Scientist: The target is a tyrosine specific protein phosphatases domain-containing protein from Chloroflexota.

Its sequence is: MVEPRATRLLLPQLPRVTTELWMGGASAALGEPLRPSDLAGAWVVDCAGDMPPAYRAAAGLWLERVFADVEEPPPTYPRLAALARSLAHCLARTGARRDGWEHPHEPPPRLYVLCAAGLNRSGLVTGRILRELGLSGEETLAVIARHRPGALNNLTFARLVCA

The starting nanobody is: QVKLEESGGGLVQAGRSLRLSCAASEHTESILEMGWFRQAPGKERESVAVILLHIDVTSYADSVKGRFTISRDNAKKTLYLQMNSLKPEDTAVYYCAAEGFDPNSGVSWGQGTQVTVSS

Folding the sequences together gives this model.
Amino acid sequence: MVEPRATRLLLPQLPRVTTELWMGGASAALGEPLRPSDLAGAWVVDCAGDMPPAYRAAAGLWLERVFADVEEPPPTYPRLAALARSLAHCLARTGARRDGWEHPHEPPPRLYVLCAAGLNRSGLVTGRILRELGLSGEETLAVIARHRPGALNNLTFARLVCA
Amino acid sequence: QVKLEESGGGLVQAGRSLRLSCAASEHTESILEMGWFRQAPGKERESVAVILLHIDVTSYADSVKGRFTISRDNAKKTLYLQMNSLKPEDTAVYYCAAEGFDPNSGVSWGQGTQVTVSS
Repeated sequence: MVEPRATRLLLPQLPRVTTELWMGGASAALGEPLRPSDLAGAWVVDCAGDMPPAYRAAAGLWLERVFADVEEPPPTYPRLAALARSLAHCLARTGARRDGWEHPHEPPPRLYVLCAAGLNRSGLVTGRILRELGLSGEETLAVIARHRPGALNNLTFARLVCA
Repeated sequence: QVKLEESGGGLVQAGRSLRLSCAASEHTESILEMGWFRQAPGKERESVAVILLHIDVTSYADSVKGRFTISRDNAKKTLYLQMNSLKPEDTAVYYCAAEGFDPNSGVSWGQGTQVTVSS
């Protein structure tokens, strides 16, 4: 039986981000097996809508944002980009802010960005998160490809990550 | 710059409810996070409730948890604070605030609305 799998992206260039960022998919060939218990307290972006129900029930936060893996910008891309910005903002808020606007959100211990194969849809959202955290387009593509060979082979999505 | 206008403040008896509104205009597409803050006389401004837009993650000060609810109407670009079971210690000027995606733009603040809770 094929089980969901994910890979942790190692991000030494972002030492203040304490959240583990994971990329994968419900039927991915690459990565470590993902069990429902691994999602305790975690946030999940579900880009394909194909995760078994037990995983959704186990997560601390489930963000279903389903879109197609085709060589066109997703019709919902503006919403996906805003989602990525909001997640990056939360991940980057590990320190206190001044002026009374102090870190009201606790970042999760883990964030999983999942689709089916864990290559393109999850790569687009993960890539935009990394861009918002300060990586260049080139750095972002390299980090994703190093951890998940073959990711972002959808050239339209790769261009959106670099934009 | 984002413009914020608060309304709904006033004098209210302890134990009753009040709903604050904050209308956002100009550059509202760039808003990442909004919140309600308050400042009582002689005290520093403090966070009351905040919402991270687009994922709807909320956070509340311990003193208001269970009594106050932050919410947003996306169509009207309006932020709300429902304040139930009000106490005299909730008396303060309440400010709406917004921060955009560009960290260099800083935080936009409304002018404030007075909430006074009488015994």

The complexes are computed models, and the binding outcomes are predictions drawn from them, not measurements.

With residues numbered sequentially along each chain, is predicted binding better after the binder edits Ile55→Arg, Ser59→His, Ala97→Val and Val107→Leu, or not?

Colleague: It's far worse, so the start remains the working design. In CDR2, Ile55 originally rests against target Leu63, Leu83, Ser86 and Leu87, and Ser59 hydrogen-bonds to the backbone of target Pro104. In CDR3, Ala97 and Val107 meet target Trp101. The variant has no reliable placement. Putting a charge among leucines is a plausible cause, but any of the edits could contribute.

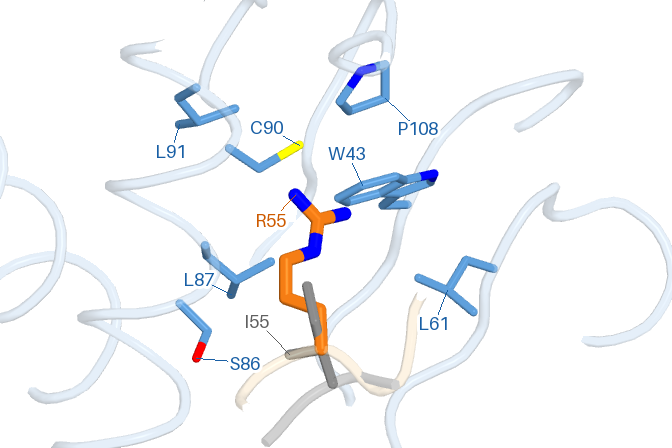
Ile55→Arg laid onto the earlier pose, with the old side chain gray, the new one orange and target residues including Trp43, Leu61, Ser86 and Leu87 blue. In every panel, a dashed line is a polar contact in that particular model; the discussion ignores those that don't recur across predictions.

Scientist: Is Val57→Ile a predicted upgrade over the working design?

Colleague: No, it's a sideways move, and valine stays. The longer CDR2 side chain keeps target Trp43 and His105 and reaches Leu61. However, binder Leu52 loses target Cys90 and binder Ile55 loses target Leu83, which may cancel the gain.

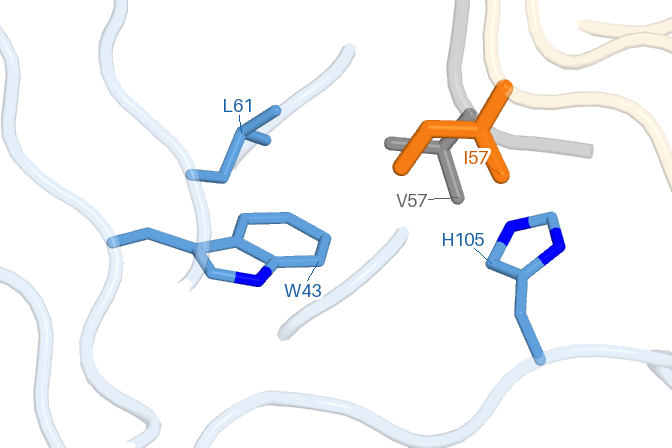
Val57→Ile beside target Trp43, Leu61 and His105.

Scientist: Does Ile51→Leu reduce the binder's modelled hold on the target?

Colleague: No, the predicted hold is about the same, and the edit is dropped. This CDR2 isoleucine only grazes target His105, and leucine makes no lasting contact, so little seems to be at stake in the swap.

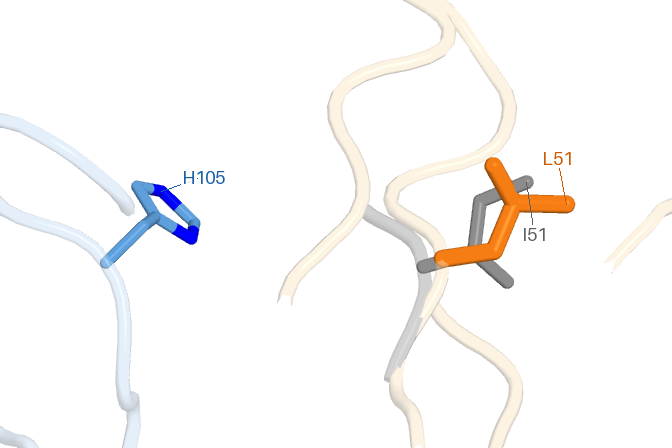
Ile51→Leu near target His105.

Scientist: Do Gly35→Ala, Leu52→Ile, Ile55→Leu and Val57→Glu together sacrifice predicted binding strength?

Colleague: Yes, a great deal, and the set is discarded. Gly35 in CDR1 lies at the edge of target Trp101. In CDR2, Leu52 contacts target Ser86, His89, Cys90 and His105, Ile55 sits in the target's leucine patch, and Val57 meets target Trp43 and His105. No trustworthy complex emerges for the variant. Burying glutamate beside Trp43 could be costly, though this trial doesn't isolate it.

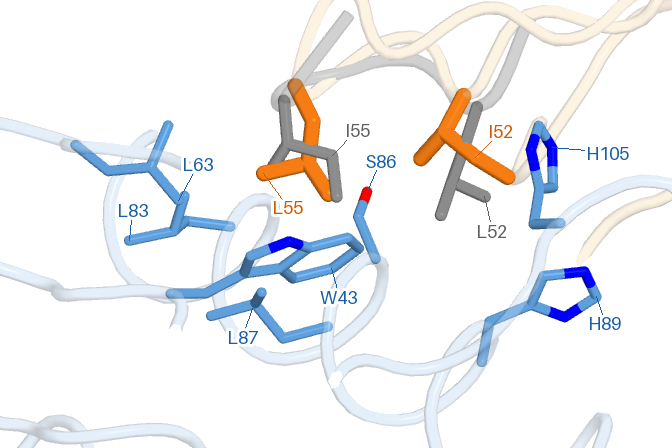
Ile55→Leu and Leu52→Ile laid onto the earlier pose, near target Leu63, Leu83, Ser86, Leu87 and His89.

Scientist: Is computed binding better after Leu53→Phe, or not?

Colleague: Not better; it's essentially unchanged, so leucine stays. This CDR2 residue loses its backbone hydrogen bond to target Ser86, and the ring finds no steady partner. Binder Ile55 also trades target Ser86 for Trp43. The hydrogen bond appears dispensable.

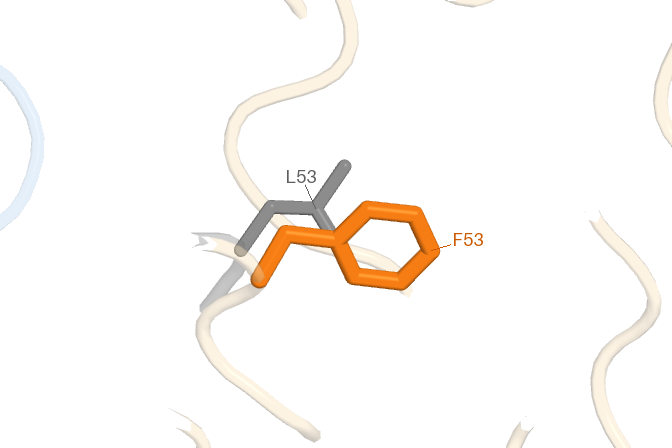
Leu53→Phe, with no target residue close enough to be drawn.

Scientist: Is Thr58→Ile an upgrade for predicted binding?

Colleague: No, it comes out level and isn't kept. Either side chain at this CDR2 position merely brushes target His105, which probably explains why replacing a hydroxyl with more hydrocarbon matters so little.

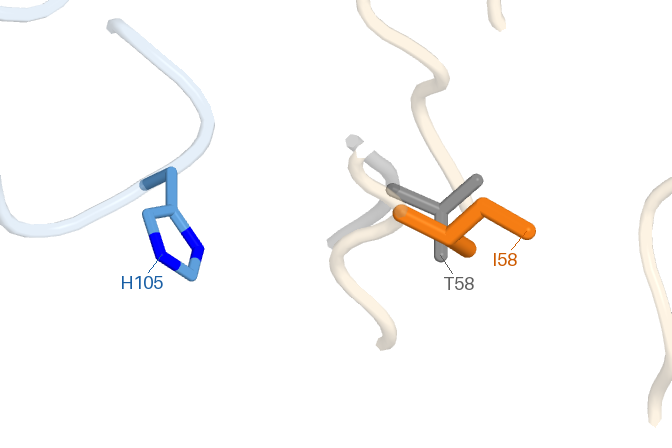
Thr58→Ile near target His105.

Scientist: Do Leu32→Ile and Phe101→Leu loosen the modelled hold?

Colleague: No, it's much the same, and neither is adopted. In CDR1, Leu32 touches target Ser86 and His89, while isoleucine keeps only His89. In CDR3, leucine lies against target Arg85 as the binder's Phe101 does, suggesting that this contact needs no aromatic ring.

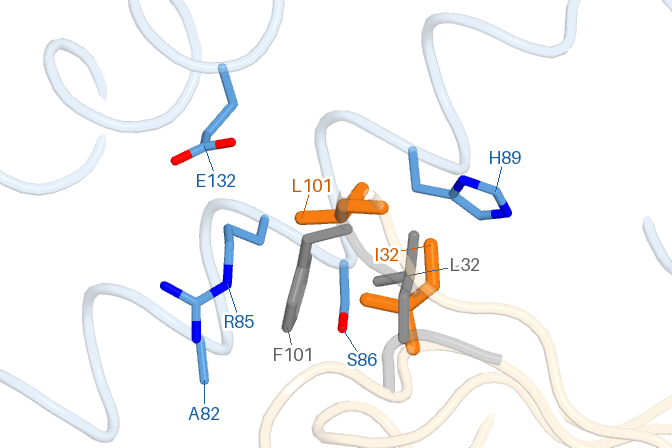
Leu32→Ile and Phe101→Leu with target Ala82, Arg85, Ser86 and His89.

Scientist: Does the binder's Phe101→Gln sacrifice expected binding strength?

Colleague: No, predicted strength is preserved, though without a gain phenylalanine stays. Glutamine still lies against target Arg85, and its amide adds a hydrogen bond to it. Meanwhile binder Ser59 gains target His105, and binder Leu32 loses target Ser86. A surface hydrogen bond competes with water, so it may bring little net benefit.

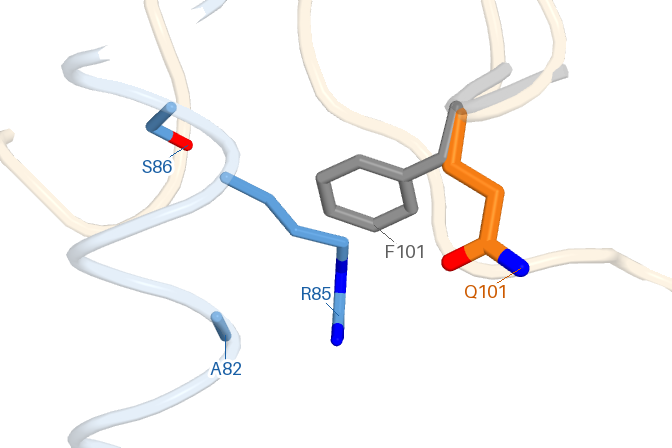
Phe101→Gln beside target Ala82, Arg85 and Ser86.

Scientist: Is predicted binding better after Leu32→Phe, or not?

Colleague: It's worse, and leucine is retained. The ring keeps target His89 but loses Ser86. Isoleucine loses that same contact without a penalty in its paired trial, so the contacts alone don't explain this. The bulkier, rigid ring may fit poorly against the target helix.

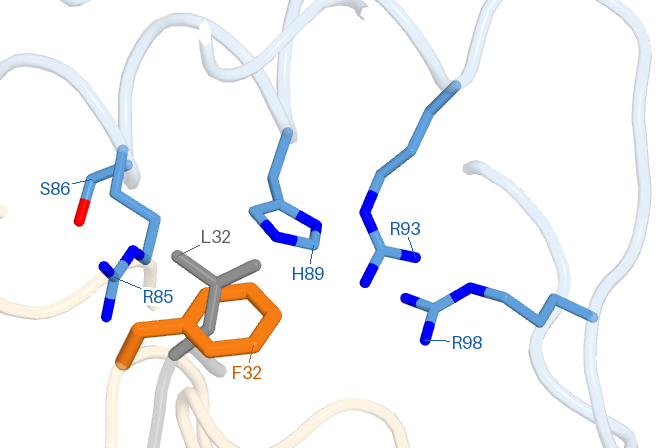
Leu32→Phe with target Arg85, Ser86, His89 and Arg93.

Scientist: Are Ile51→Trp and Ile55→Val an upgrade over the working design?

Colleague: No, they're a large predicted downgrade and are set aside. Ile51 scarcely reaches the target, whereas Ile55 nestles into its leucine patch. The variant can't be placed with confidence. Tryptophan might distort CDR2, or the shorter valine might leave the patch poorly covered.

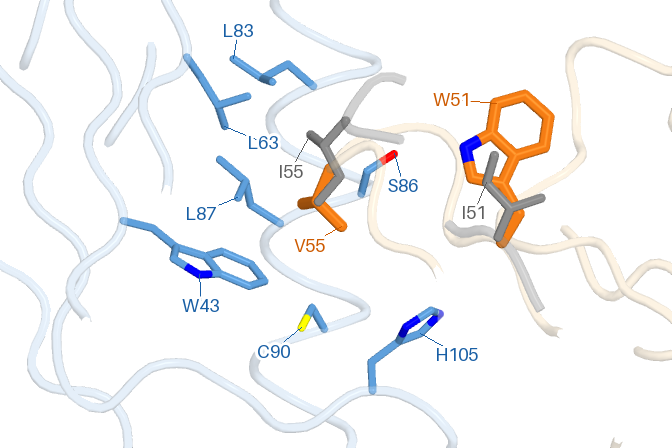
Ile55→Val and Ile51→Trp laid onto the earlier pose, near target Leu63, Leu83, Leu87 and His105.

Scientist: Does Ser59→Glu reduce how well the binder is expected to hold on?

Colleague: Yes, the predicted hold is greatly reduced, so serine stays. Serine fits against target Pro104 and hydrogen-bonds to its backbone, while this edit alone leaves no dependable complex. Glutamate is longer, charged and unable to donate a hydrogen bond to a backbone carbonyl, which likely makes it a poor match here.

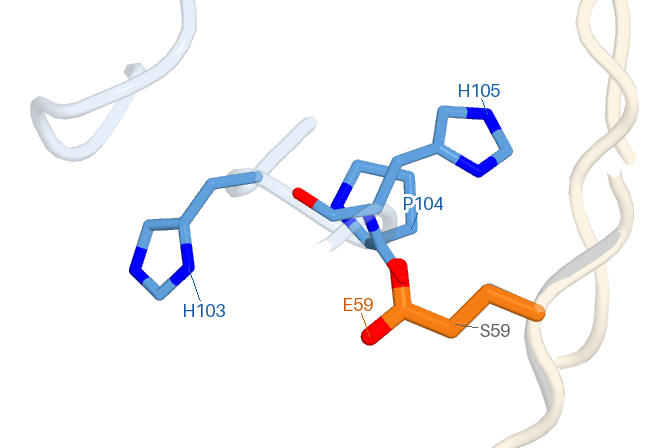
Ser59→Glu laid onto the earlier pose, beside target His103, Pro104 and His105.

Scientist: Do Leu53→Gln and Glu99→Ser sacrifice computed binding strength?

Colleague: No, it's preserved, and the working design stays as it is. Position 53 again gives up its backbone bond to target Ser86. In CDR3, Glu99 only skims target His89, Arg93 and Trp101, whereas serine hydrogen-bonds to target Arg98. These changes may offset each other, or both may be minor.

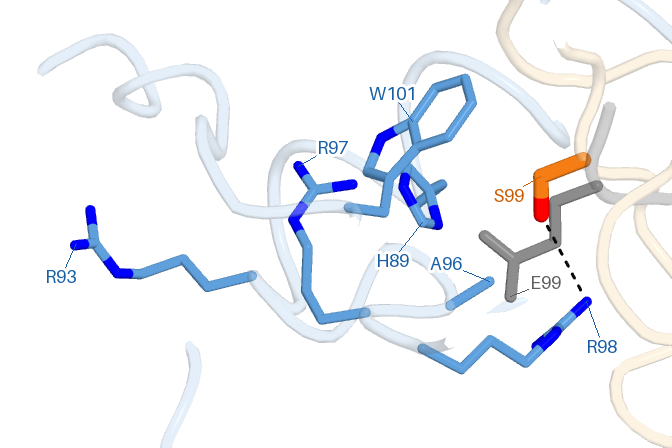
Glu99→Ser among target His89, Arg93, Arg98 and Trp101.

Scientist: Is predicted binding better after Glu99→Arg, or not?

Colleague: Better, yes, and Arg99 enters the working design. Where glutamate hardly engages the target, arginine lies against its Trp101. A long side chain ending in a flat, positive group suits an aromatic ring, which may explain the gain despite the target's nearby arginines. The backbone bond from binder Leu53 to target Ser86 disappears here too.

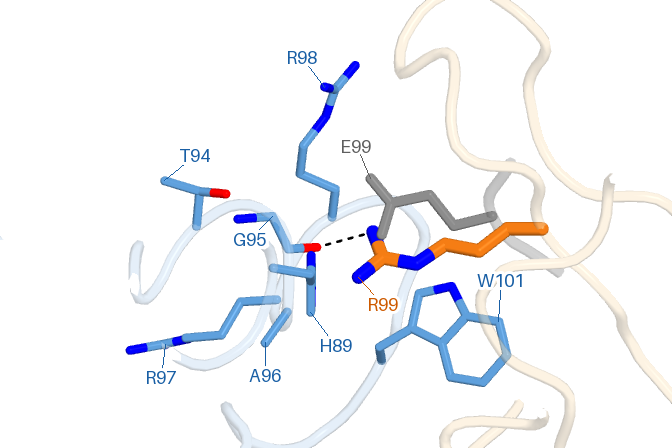
Glu99→Arg among target His89, Arg97, Arg98 and Trp101.

Scientist: Are Gly35→Tyr and Leu52→Gln an upgrade over that working design?

Colleague: No, they're a severe predicted downgrade, and neither carries forward. Beforehand, Gly35 just reaches target Trp101, and Leu52 rests on target His89 and His105. Afterwards, the binder's position is uncertain. Tyrosine may crowd the space that glycine leaves for Trp101, and glutamine may spoil leucine's nonpolar fit, but their effects can't be separated.

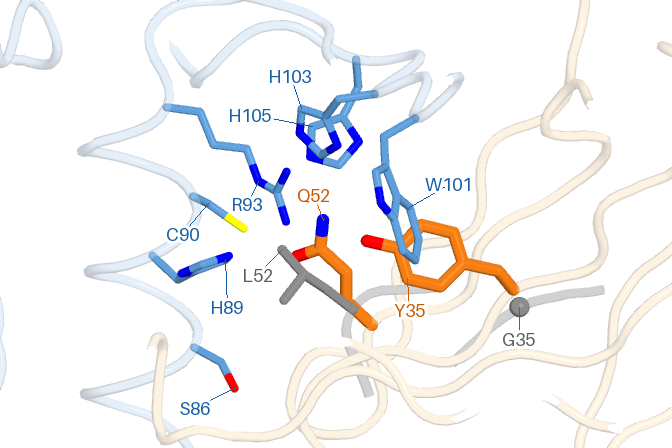
Leu52→Gln and Gly35→Tyr with target Ser86, His89, Trp101 and His105.

Scientist: Do Ile55→Leu and Val57→Ile weaken the modelled hold?

Colleague: No, the predicted hold becomes firmer, and both are kept. In the design carrying Arg99, Ile55 touches target Trp43, Leu63, Leu83, Ser86 and Leu87, while leucine retains only Ser86 and Leu87. Position 57 keeps target Trp43 and exchanges His105 for Leu61. Binder Phe101 gains target Ser86, although binder Arg72 and Arg99 approach the like charges of target Arg65 and Arg98, respectively.

The contacts don't readily explain the improvement. Val57→Ile alone is neutral in the starting design, so the pair may fit this nonpolar surface better together, but Ile55→Leu is never tried alone.

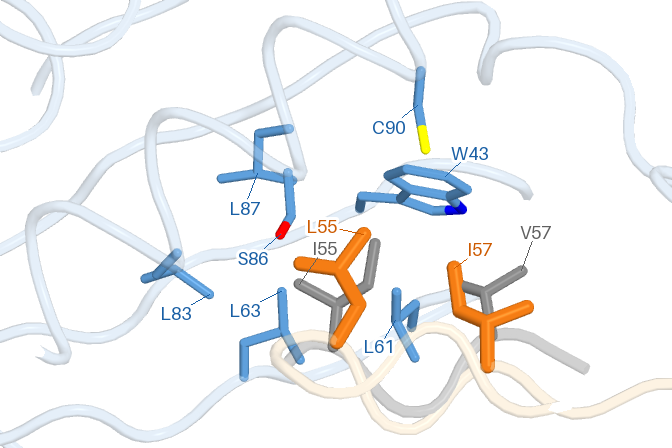
Ile55→Leu and Val57→Ile against target Trp43, Leu61, Ser86 and Leu87.

Scientist: Do Val50→Arg, Asp56→Gly, Ser105→Val and Gly106→Pro sacrifice predicted binding strength?

Colleague: No, predicted strength improves, and all join the working design. In CDR2, Val50 by now touches target Trp101. Arginine keeps that contact, extends to target His103 and hydrogen-bonds to its backbone. Asp56 only grazes target Arg65, and glycine has no steady contact. Neither do CDR3 positions 105 and 106, before or after.

The close approaches of binder Arg72 to target Arg65 and binder Arg99 to target Arg98 also vanish. Arg50 offers the most visible explanation, but eased repulsion or altered loop shape could matter too, so no single edit gets the credit.

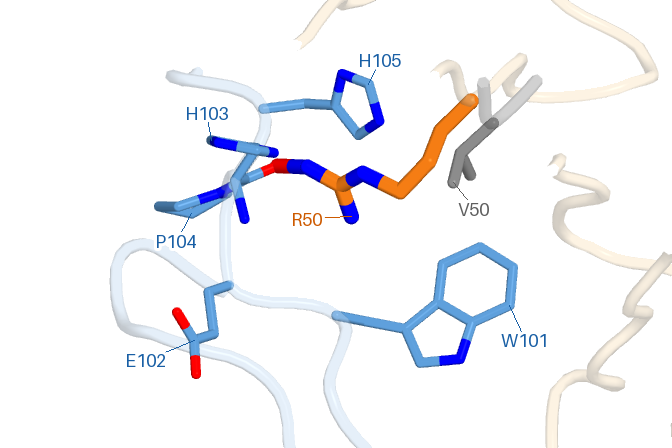
Val50→Arg beside target Trp101, His103, Pro104 and His105.

Scientist: Which design is best overall?

Colleague: The one carrying Val50→Arg, Ile55→Leu, Asp56→Gly, Val57→Ile, Glu99→Arg, Ser105→Val and Gly106→Pro. It is predicted to bind far better than the start, and its interface is modelled with confidence.

Its sequence is: QVKLEESGGGLVQAGRSLRLSCAASEHTESILEMGWFRQAPGKERESVARILLHLGITSYADSVKGRFTISRDNAKKTLYLQMNSLKPEDTAVYYCAARGFDPNVPVSWGQGTQVTVSS

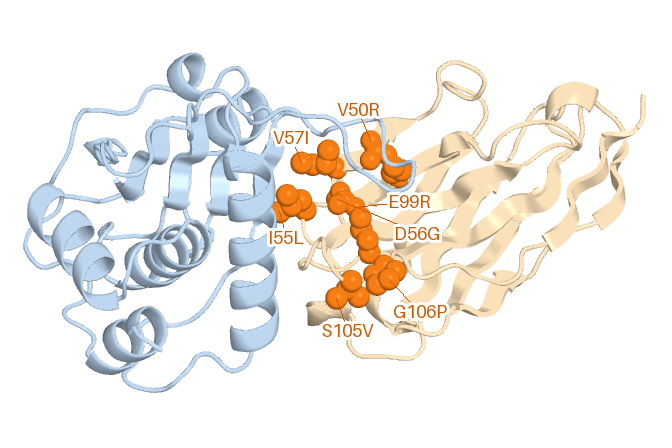
The whole final complex, with the target pale blue, the binder pale orange and side chains that differ from the start as orange spheres.

Scientist: What does this target want from a binder?

Colleague: The predictions favor surrounding the target's loop residue Trp101, here with binder Glu33, Phe37, Arg50, Ala97, Arg99 and Val107. Arginine at 99 has the clearest support, since it helps on its own, though it ends up near target Arg97. Arginine at 50 also reaches the backbone of target His103, but is supported only as part of a group.

They also favor aliphatic side chains in CDR2: Leu55 against target Ser86 and Leu87, Ile57 against target Trp43 and Leu61, and Leu52 against target His105. Along the target helix, binder position 32 suits leucine or isoleucine at His89, while binder position 101 accepts phenylalanine, leucine or glutamine at Arg85. Binder positions 53 and 58 tolerate the edits tried but gain nothing.

The predictions argue most directly against glutamate at binder position 59, where serine is preferred, and phenylalanine at 32. Charges at 55 or 57, large rings at 35 or 51 and glutamine at 52 also look risky, though each appears only alongside other edits.